# An antibody Fv against a glyoxalase-family protein

A phenylalanine on a short helix, followed closely by a loop bearing a glycine and a glutamate, was the landmark of this site. The target was a glyoxalase/bleomycin resistance protein/dioxygenase from Alphaproteobacteria.

Target sequence: MKLEFHHINFVSEDVDRLHDFYTQVLGLDDIPIQSFPRPNATNSSGYDGKIRFATDGKMQMHLATKDLTVAFKNGEVINPIEKGHIAFKTDDIAAFMVLLDNKGIPYSDYGTAFAKEWHQVFFHDPEGNVIEVHQSVG

Starting Fv: VH: EVKLVESGGGLVKPGGSLKLSCTASGIDFSENSMSWVRQIPEKRLEWVASISRSGYAKYPDSVKGRFTISRDNVRNILYLQMSSLRSEDTALYYCARGRFFDYWGQGTLVTVSS VL: DIVMTQAAFSNPVTLGTSASISCRSTKSLLYGGVNKYLYWYLQKPGQSPQLLIYQTTYRFSGVPDRFSSSGSGTDFTLRISRVEAEDVGVYYCAQNLTKLNTFGGGTKLEIK

Co-folded model of the target and the binder:
């Protein structure tokens, strides 16, 4: 099981303005939203807020509208779109969840609810920062 | 309107097997974790199994290795396959949504008796 | 496993007065500064349990505002202001910190 830094998520009240800042001031490149297809989910459990993406070619930035209801709608505790999060990619999400269980670390398994091609899990570090680990599934 | 309906309970001898079903409607079943919780009459509630939307199952030590939770996301049915049943497994078995059990069925009674 | 402890009976209350139900856990339910792992359920006579409070302090949809929950760490309290006859039943606390959910033994609300 290997872990790599993948992205940082910032929540925003005006995603386009924030995206303009990172692309125009910091010179990051836009990633088209079509690169991240979302499930054809109803409003019942998924996330349908506005999101924009940027990159320096190695790491991604995900800029998303805050949604305080997403954890409740999914029956989970951890809301990854309340305060943002940092994300890692793994080649074995099942082994990672076993690791979290063995260490007694609570986590929220969202599966592909937010991203069609990623199995995502979220947990807290000891200071309450939200961490994502995901595996590509498609 | 959320509706969870359990079935498959009955009388079974120790060592026997039984498969419970829960039919769900009014929710996006495939997008929700689902759970089984049991209650010994007039006594405590005990969580028995959960399955994530991704198909990962968890069990307490009291049933691990004897019970298997599974789901059919096409038909919106949650299952509990019970084997090596013991008298202490006698209970009313509830189907519940999620990990915080915000909706419950009416339960199906399992009696394990010689 | 985390053991959740409740007294089997509340102190009897007169209709219209306040009731309090205590719950204690053997391990702190505060993790990483997050106090969202405690839940309350009501089981009315002859009914299935129903969710009252989720994530320690939030009332579930349709639950009257006379129900409130407080506490952190190992000690939690459900308070019912202005108790009504339909509040009769057994109140369970539960924890979801470890994904190995455990319930308290239940506290029966008694009316004088």
């Amino acid at each position: 099981m290997k872990l790599e830094f993948h992205h940082i998520n910032f929540v925003s009240e005006d995603v386009d303005r924030l995206h303009d800042f990172y692309t125009q001031v910091l010179g990051l490149d836009d990633i088209p939203i079509q690169s991240f297809p979302r499930p054809n989910a109803t409003n019942s459990s998924g996330y349908d807020g506005k999101i924009r993406f940027a990159t320096d070619g190695k790491m991604q930035m995900h800029l998303a509208t805050k949604d305080l209801t997403v954890a409740f709608k999914n029956g989970e505790v951890i809301n990854p779109i309340e305060k943002g999060h940092i994300a890692f990619k793994t080649d074995d999400i099942a082994a990672f969840m076993v690791l979290l269980d063995n260490k007694g670390i609570p986590y929220s398994d969202y599966g592909t609810a937010f991203a069609k091609e990623w199995h995502q899990v979220f947990f807290h570090d000891p200071e309450g920062n939200v961490i994502e680990v995901h595996q590509s599934v498609g | 309107e959320v509706k969870l309906v359990e079935s498959g309970g009955g009388l079974v001898k120790p060592g026997g097997s039984l498969k419970l079903s829960c039919t769900a409607s009014g929710i996006d079943f495939s997008e929700n974790s689902m759970s089984w919780v049991r209650q010994i009459p007039e006594k405590r509630l005990e969580w028995v199994a959960s399955i994530s939307r991704s198909g990962y199952a968890k069990y307490p030590d009291s049933v691990k290795g004897r019970f298997t939770i599974s789901r059919d996301n096409v038909r919106n049915i949650l299952y509990l396959q019970m084997s090596s049943l013991r008298s202490e497994d006698t209970a009313l078995y509830y189907c519940a949504r999620g990990r915080f059990f915000d909706y419950w069925g009416q339960g199906t009674l399992v009696t394990v008796s010689s | 496993d985390i053991v959740m402890t409740q007294a089997a009976f509340s102190n009897p209350v007169t209709l219209g007065t306040s009731a309090s139900i205590s719950c204690r856990s053997t391990k702190s339910l505060l993790y990483g500064g997050v106090n969202k792992y405690l839940y309350w359920y009501l089981q009315k006579p002859g009914q299935s349990p129903q969710l009252l409070i989720y994530q320690t302090t939030y009332r579930f949809s349709g639950v009257p505002d006379r129900f409130s929950s407080s506490g952190s760490g190992t000690d939690f309290t459900l308070r019912i202001s202005r108790v009504e006859a339909e509040d009769v039943g057994v109140y369970y606390c539960a924890q979801n910190l470890t994904k190995l959910n455990t319930f308290g033994g239940g506290t029966k609300l008694e009316i004088k």

All structures and binding effects here came from computation, and none was measured. Numbering runs sequentially along each chain, without antibody conventions. Binder residues are marked VH or VL, and all others belong to the target. Each variant was compared with the reference, the best design up to that point.

## VL G33K

VL Gly33 lay in CDR-L1 of a starting design that could not be placed reliably on the target. Introduced into the binder, G33K improved the predicted affinity and became the reference. The lysine lay against Glu127 and formed a salt bridge with it, so pairing with this acidic loop residue probably helped anchor the Fv.

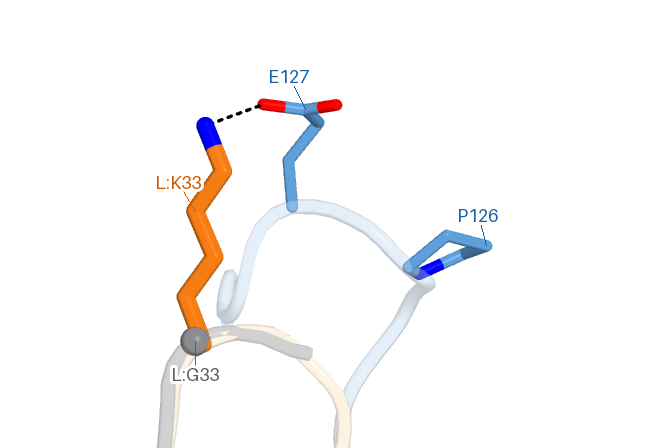
VL G33K near Pro126 and Glu127, with the old side chain gray, the new one orange and target residues blue. These views use one predicted model apiece and draw its polar contacts as dashes; only those that persist from model to model count as bonds in the text.

## VH F100P

VH Phe100, in CDR-H3, rested on Phe72 and Gly75. Adding F100P was expected to weaken binding, and it was dropped. The model no longer settled on a dependable binding mode. Proline removes the aromatic surface and constrains the backbone, and either could have unseated the loop.

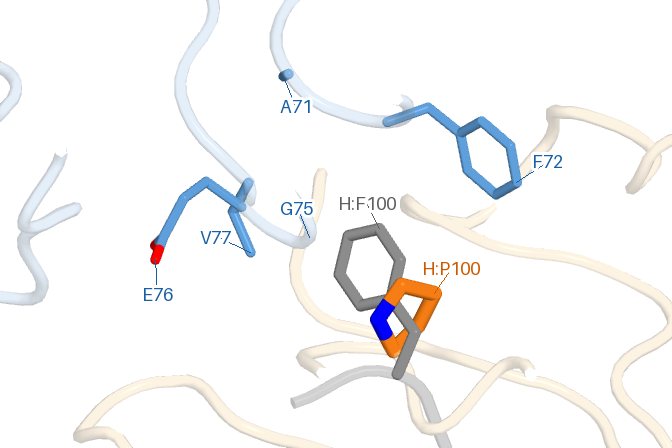
VH F100P beside Phe72, Gly75 and Glu76.

## VH F100Y

Tyrosine next replaced the same phenylalanine over Phe72 and Gly75. Predicted affinity held at the reference level, and phenylalanine stayed. Tyrosine kept that packing and hydrogen-bonded to the Phe72 backbone. The extra bond may only have repaid the cost of taking a hydroxyl out of water.

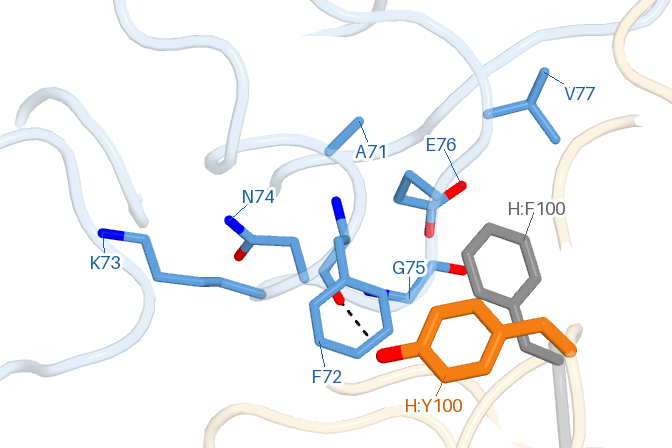
VH F100Y with the target stretch from Ala71 to Val77.

## VL K99H

VL Lys99, in CDR-L3, lay against Tyr107 and hydrogen-bonded to its backbone. In the K99H variant, modelled recognition of the target was better, and the substitution was kept. Histidine made the same contacts, so these did not explain the gain. Its less flexible side chain may have been cheaper to hold in place.

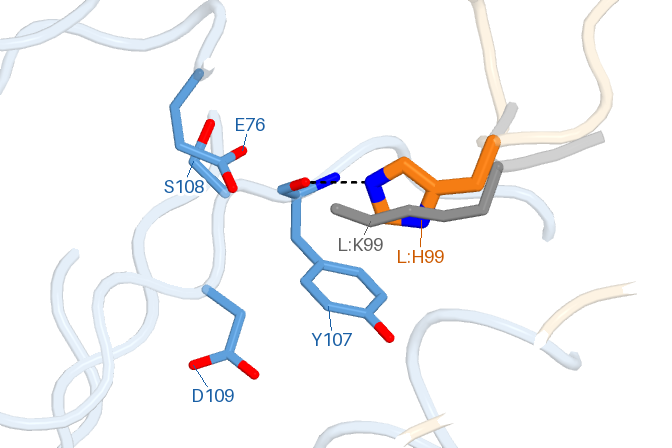
VL K99H near Tyr107, Ser108 and Asp109.

## VL G32A

VL Gly32, in CDR-L1, shared a main-chain hydrogen bond with Gly128. G32A gave a higher predicted affinity and joined the reference. Alanine preserved the bond and added packing on Pro126. Elsewhere, VH Arg53 gained a hydrogen bond to the Asp109 backbone, while VL Tyr31 left Ile105. The methyl group plausibly covered nonpolar surface and steadied the loop.

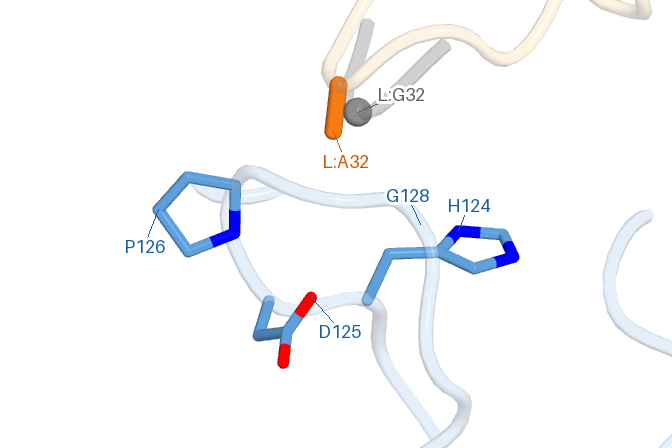
VL G32A beside Pro126 and Gly128.

## VH N32S

VH Asn32, in CDR-H1, only grazed Ser45 and Lys73. Adding N32S made no appreciable difference to computed binding, and it was not adopted. Serine brushed Asn74, while VH Arg53 lost its salt bridge to Glu76 and its bond to the Asp109 backbone. Neither this peripheral position nor those arginine contacts seemed decisive.

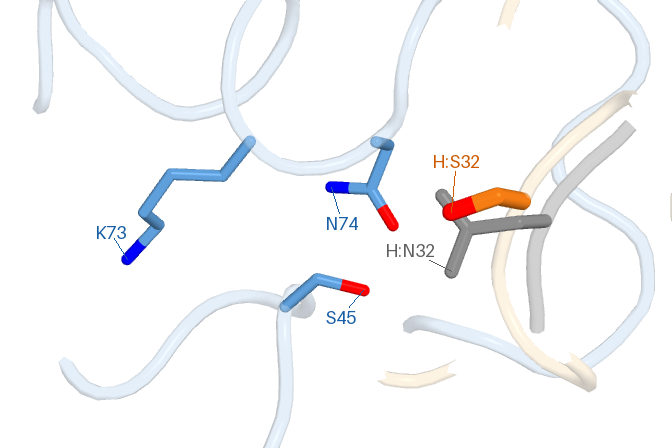
VH N32S near Ser45, Lys73 and Asn74.

## VL T98Y

VL Thr98, in CDR-L3, made glancing contact with Gly104. With T98Y, predicted affinity stayed level, so threonine remained. Tyrosine reached Pro106, but VH Arg53 and VH Phe100 both lost contact with Glu76. The gain and losses may have cancelled.

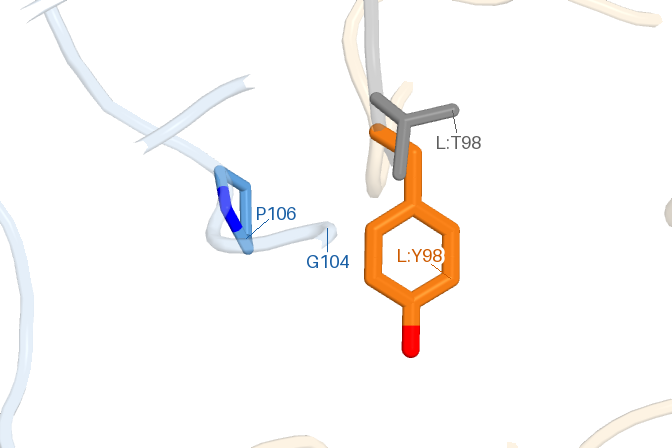
VL T98Y beside Gly104 and Pro106.

## VH S54I

VH Ser54, in CDR-H2, hydrogen-bonded to the strand residues Asp109 and His119. In the S54I variant, modelled recognition was poorer, and serine was retained. Isoleucine leaned on His119 but could make neither bond. VH Ser52 also lost its bond to Asp109, and VH Arg53 parted from Asn74. A branched hydrocarbon apparently disrupted a polar network suited to a small hydroxyl.

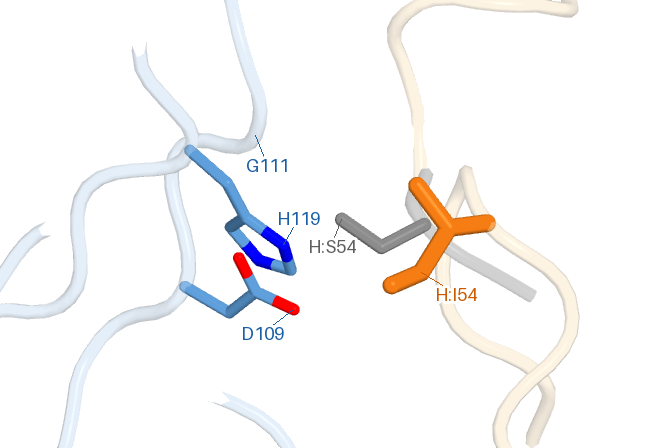
VH S54I near Asp109, Gly111 and His119.

## VH S54Y + Y56F + R99F

Alongside VH Ser54 and its bonds to Asp109 and His119, this variant changed VH Tyr56, which rested on Ala94 and Met97, and VH Arg99, which formed a salt bridge with Glu76 and bonded to the Tyr107 backbone. Together, the substitutions sharply lowered predicted affinity and were discarded.

VH Tyr54 shifted to packing on Gly111 and bonding with Thr112, VH Phe56 had no lasting contact, and VH Phe99 only skimmed Glu76. VH Ser52 and Arg53 lost the same contacts as with S54I. That suggested renewed damage to the CDR-H2 network, although no single substitution could be blamed.

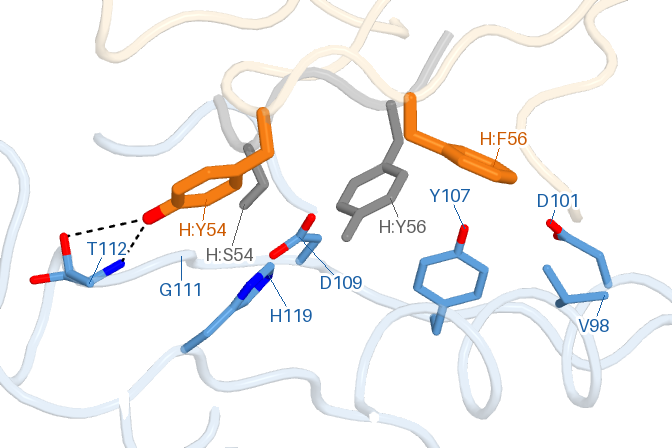
VH S54Y + Y56F near Asp109, Gly111, Thr112 and His119.

## VH R99F + VL A32G + VL H99A

In the reference, VH Arg99 engaged Glu76 and Tyr107, VL Ala32 met Pro126 and Gly128, and VL His99 held Tyr107. Adding this combination was expected to make binding much weaker, and it was set aside.

VH Phe99 lay against Glu76 without pairing its charge, VL Gly32 kept only the Gly128 bond, and VL Ala99 made no persistent contact. Undoing the earlier G32A gain probably contributed, as might losing the bonds to the Tyr107 backbone, but these effects were not separated.

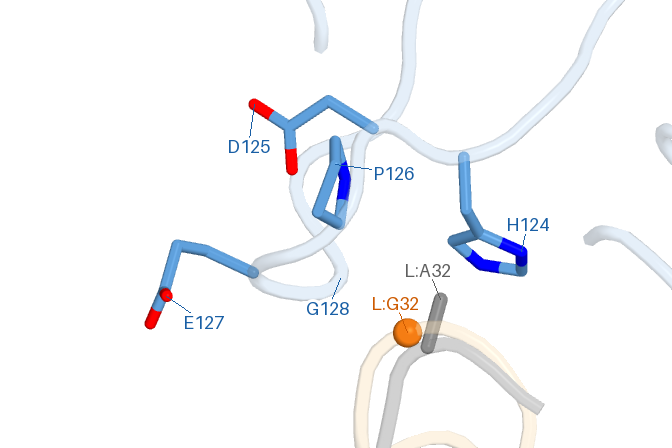
VL A32G with the target stretch from His124 to Gly128.

## VH F29V + G98A + R99V

VH Phe29 in CDR-H1 and VH Gly98 in CDR-H3 had no stable target contacts, whereas VH Arg99 engaged Glu76 and Tyr107. Predicted affinity rose over the reference, and all three substitutions were carried forward.

VH Val29 stayed off the target, VH Ala98 settled on Gly75, and VH Val99 lightly touched Gly75 and Val77. VH Arg97 gained hydrogen bonds to the backbones of Phe72 and Lys73. VH Arg53 picked up Ala113 while losing its Glu76 salt bridge and Asp109 backbone bond. Compact side chains may have let CDR-H3 seat more closely, though the credit belonged to the set. The VH Arg99 salt bridge was dispensable in this setting, which cautioned against blaming its loss alone for the R99F outcomes.

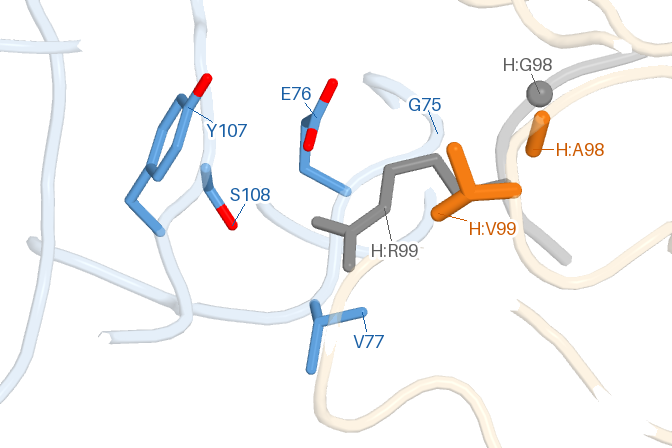
VH G98A + R99V near Gly75, Glu76 and Val77.

## VL T98Y

In the new reference, VL Thr98 had no consistent contact with the target. In the T98Y variant, modelled recognition was essentially unchanged, and threonine stayed. Tyrosine covered Gly104 and Pro106, this time with no losses elsewhere, suggesting that packing here was simply worth little.

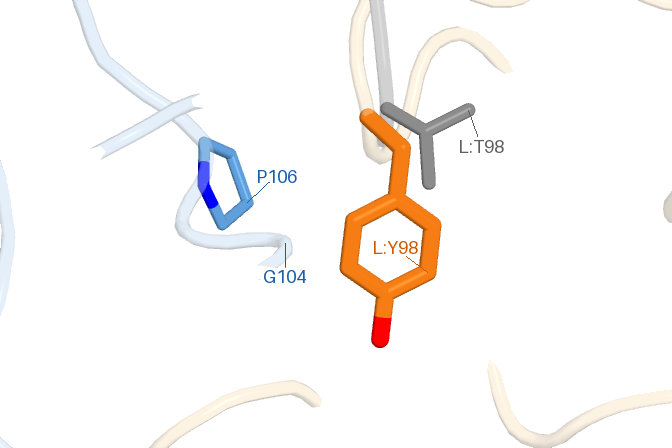
VL T98Y next to Gly104 and Pro106.

## VH F100Y

VH Phe100 now rested on Phe72, Gly75 and Glu76. Introducing F100Y conserved the predicted affinity, and the reference stood. Tyrosine kept Gly75 and Glu76 but left Phe72, while VL Leu97 lost Pro106 and VL His99 lost its bond to the Tyr107 backbone. The contacts did not explain why these losses were tolerated.

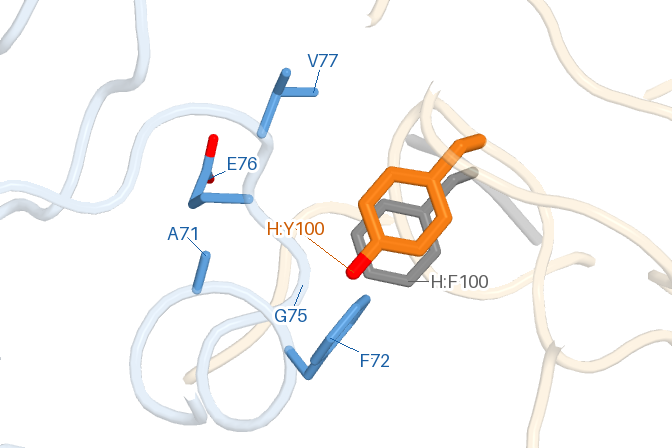
VH F100Y near Phe72, Gly75 and Glu76.

## VH F100K

Lysine then replaced the VH Phe100 ring that spanned Phe72, Gly75 and Glu76. Adding F100K weakened computed binding, and it was not kept. Lysine touched only Phe72 and formed no salt bridge with Glu76. VL Gln55 gained a bond to the Glu76 backbone, but VH Ser33 lost its bond to Glu76, and VH Ser52 and Arg53 lost packing on Asp109 and Ala113, respectively. A thin, charged chain was probably a poor stand-in for a flat ring.

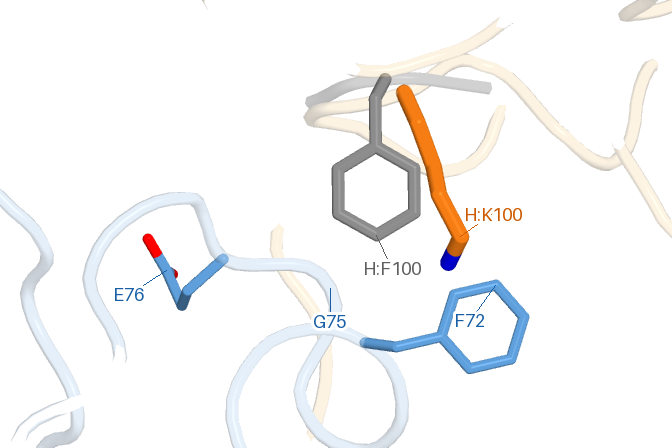
VH F100K beside Phe72, Gly75 and Glu76.

## The final design

The best design carried VH F29V + G98A + R99V and VL G32A + G33K + K99H. It had a confidently modelled interface and was predicted to bind far better than the start.

Final Fv: VH: EVKLVESGGGLVKPGGSLKLSCTASGIDVSENSMSWVRQIPEKRLEWVASISRSGYAKYPDSVKGRFTISRDNVRNILYLQMSSLRSEDTALYYCARAVFFDYWGQGTLVTVSS VL: DIVMTQAAFSNPVTLGTSASISCRSTKSLLYAKVNKYLYWYLQKPGQSPQLLIYQTTYRFSGVPDRFSSSGSGTDFTLRISRVEAEDVGVYYCAQNLTHLNTFGGGTKLEIK

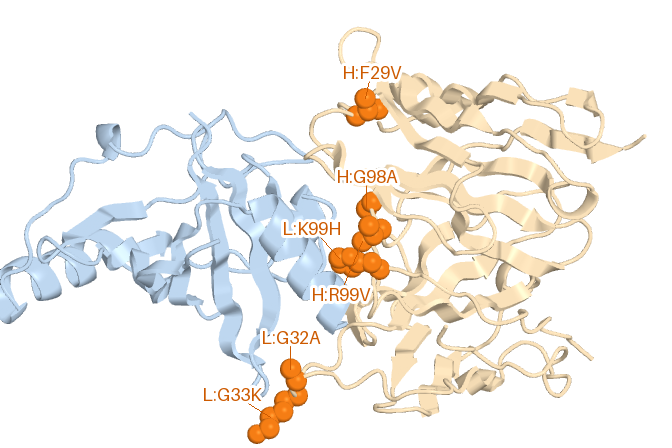
The final complex, with the target pale blue, the binder pale orange and side chains that differ from the start as orange spheres.

## What this target wanted

Over Phe72, Gly75 and Glu76, the predictions favored an aromatic ring at VH 100, with phenylalanine and tyrosine about equal. Compact residues at VH 98 and 99 suited the neighboring surface, though they were tested only together with F29V. Asp109 and His119 favored a small hydrogen-bonding serine at VH 54. The loop from Pro126 to Gly128 favored alanine at VL 32 and a positive lysine at VL 33, while Tyr107 preferred histidine to lysine at VL 99.

The predictions argued against proline or lysine at VH 100 and bulky residues at VH 54. Phenylalanine at VH 99 was suspect, but appeared only in combinations. The substitutions tried at VH 32 and VL 98 offered no computed advantage.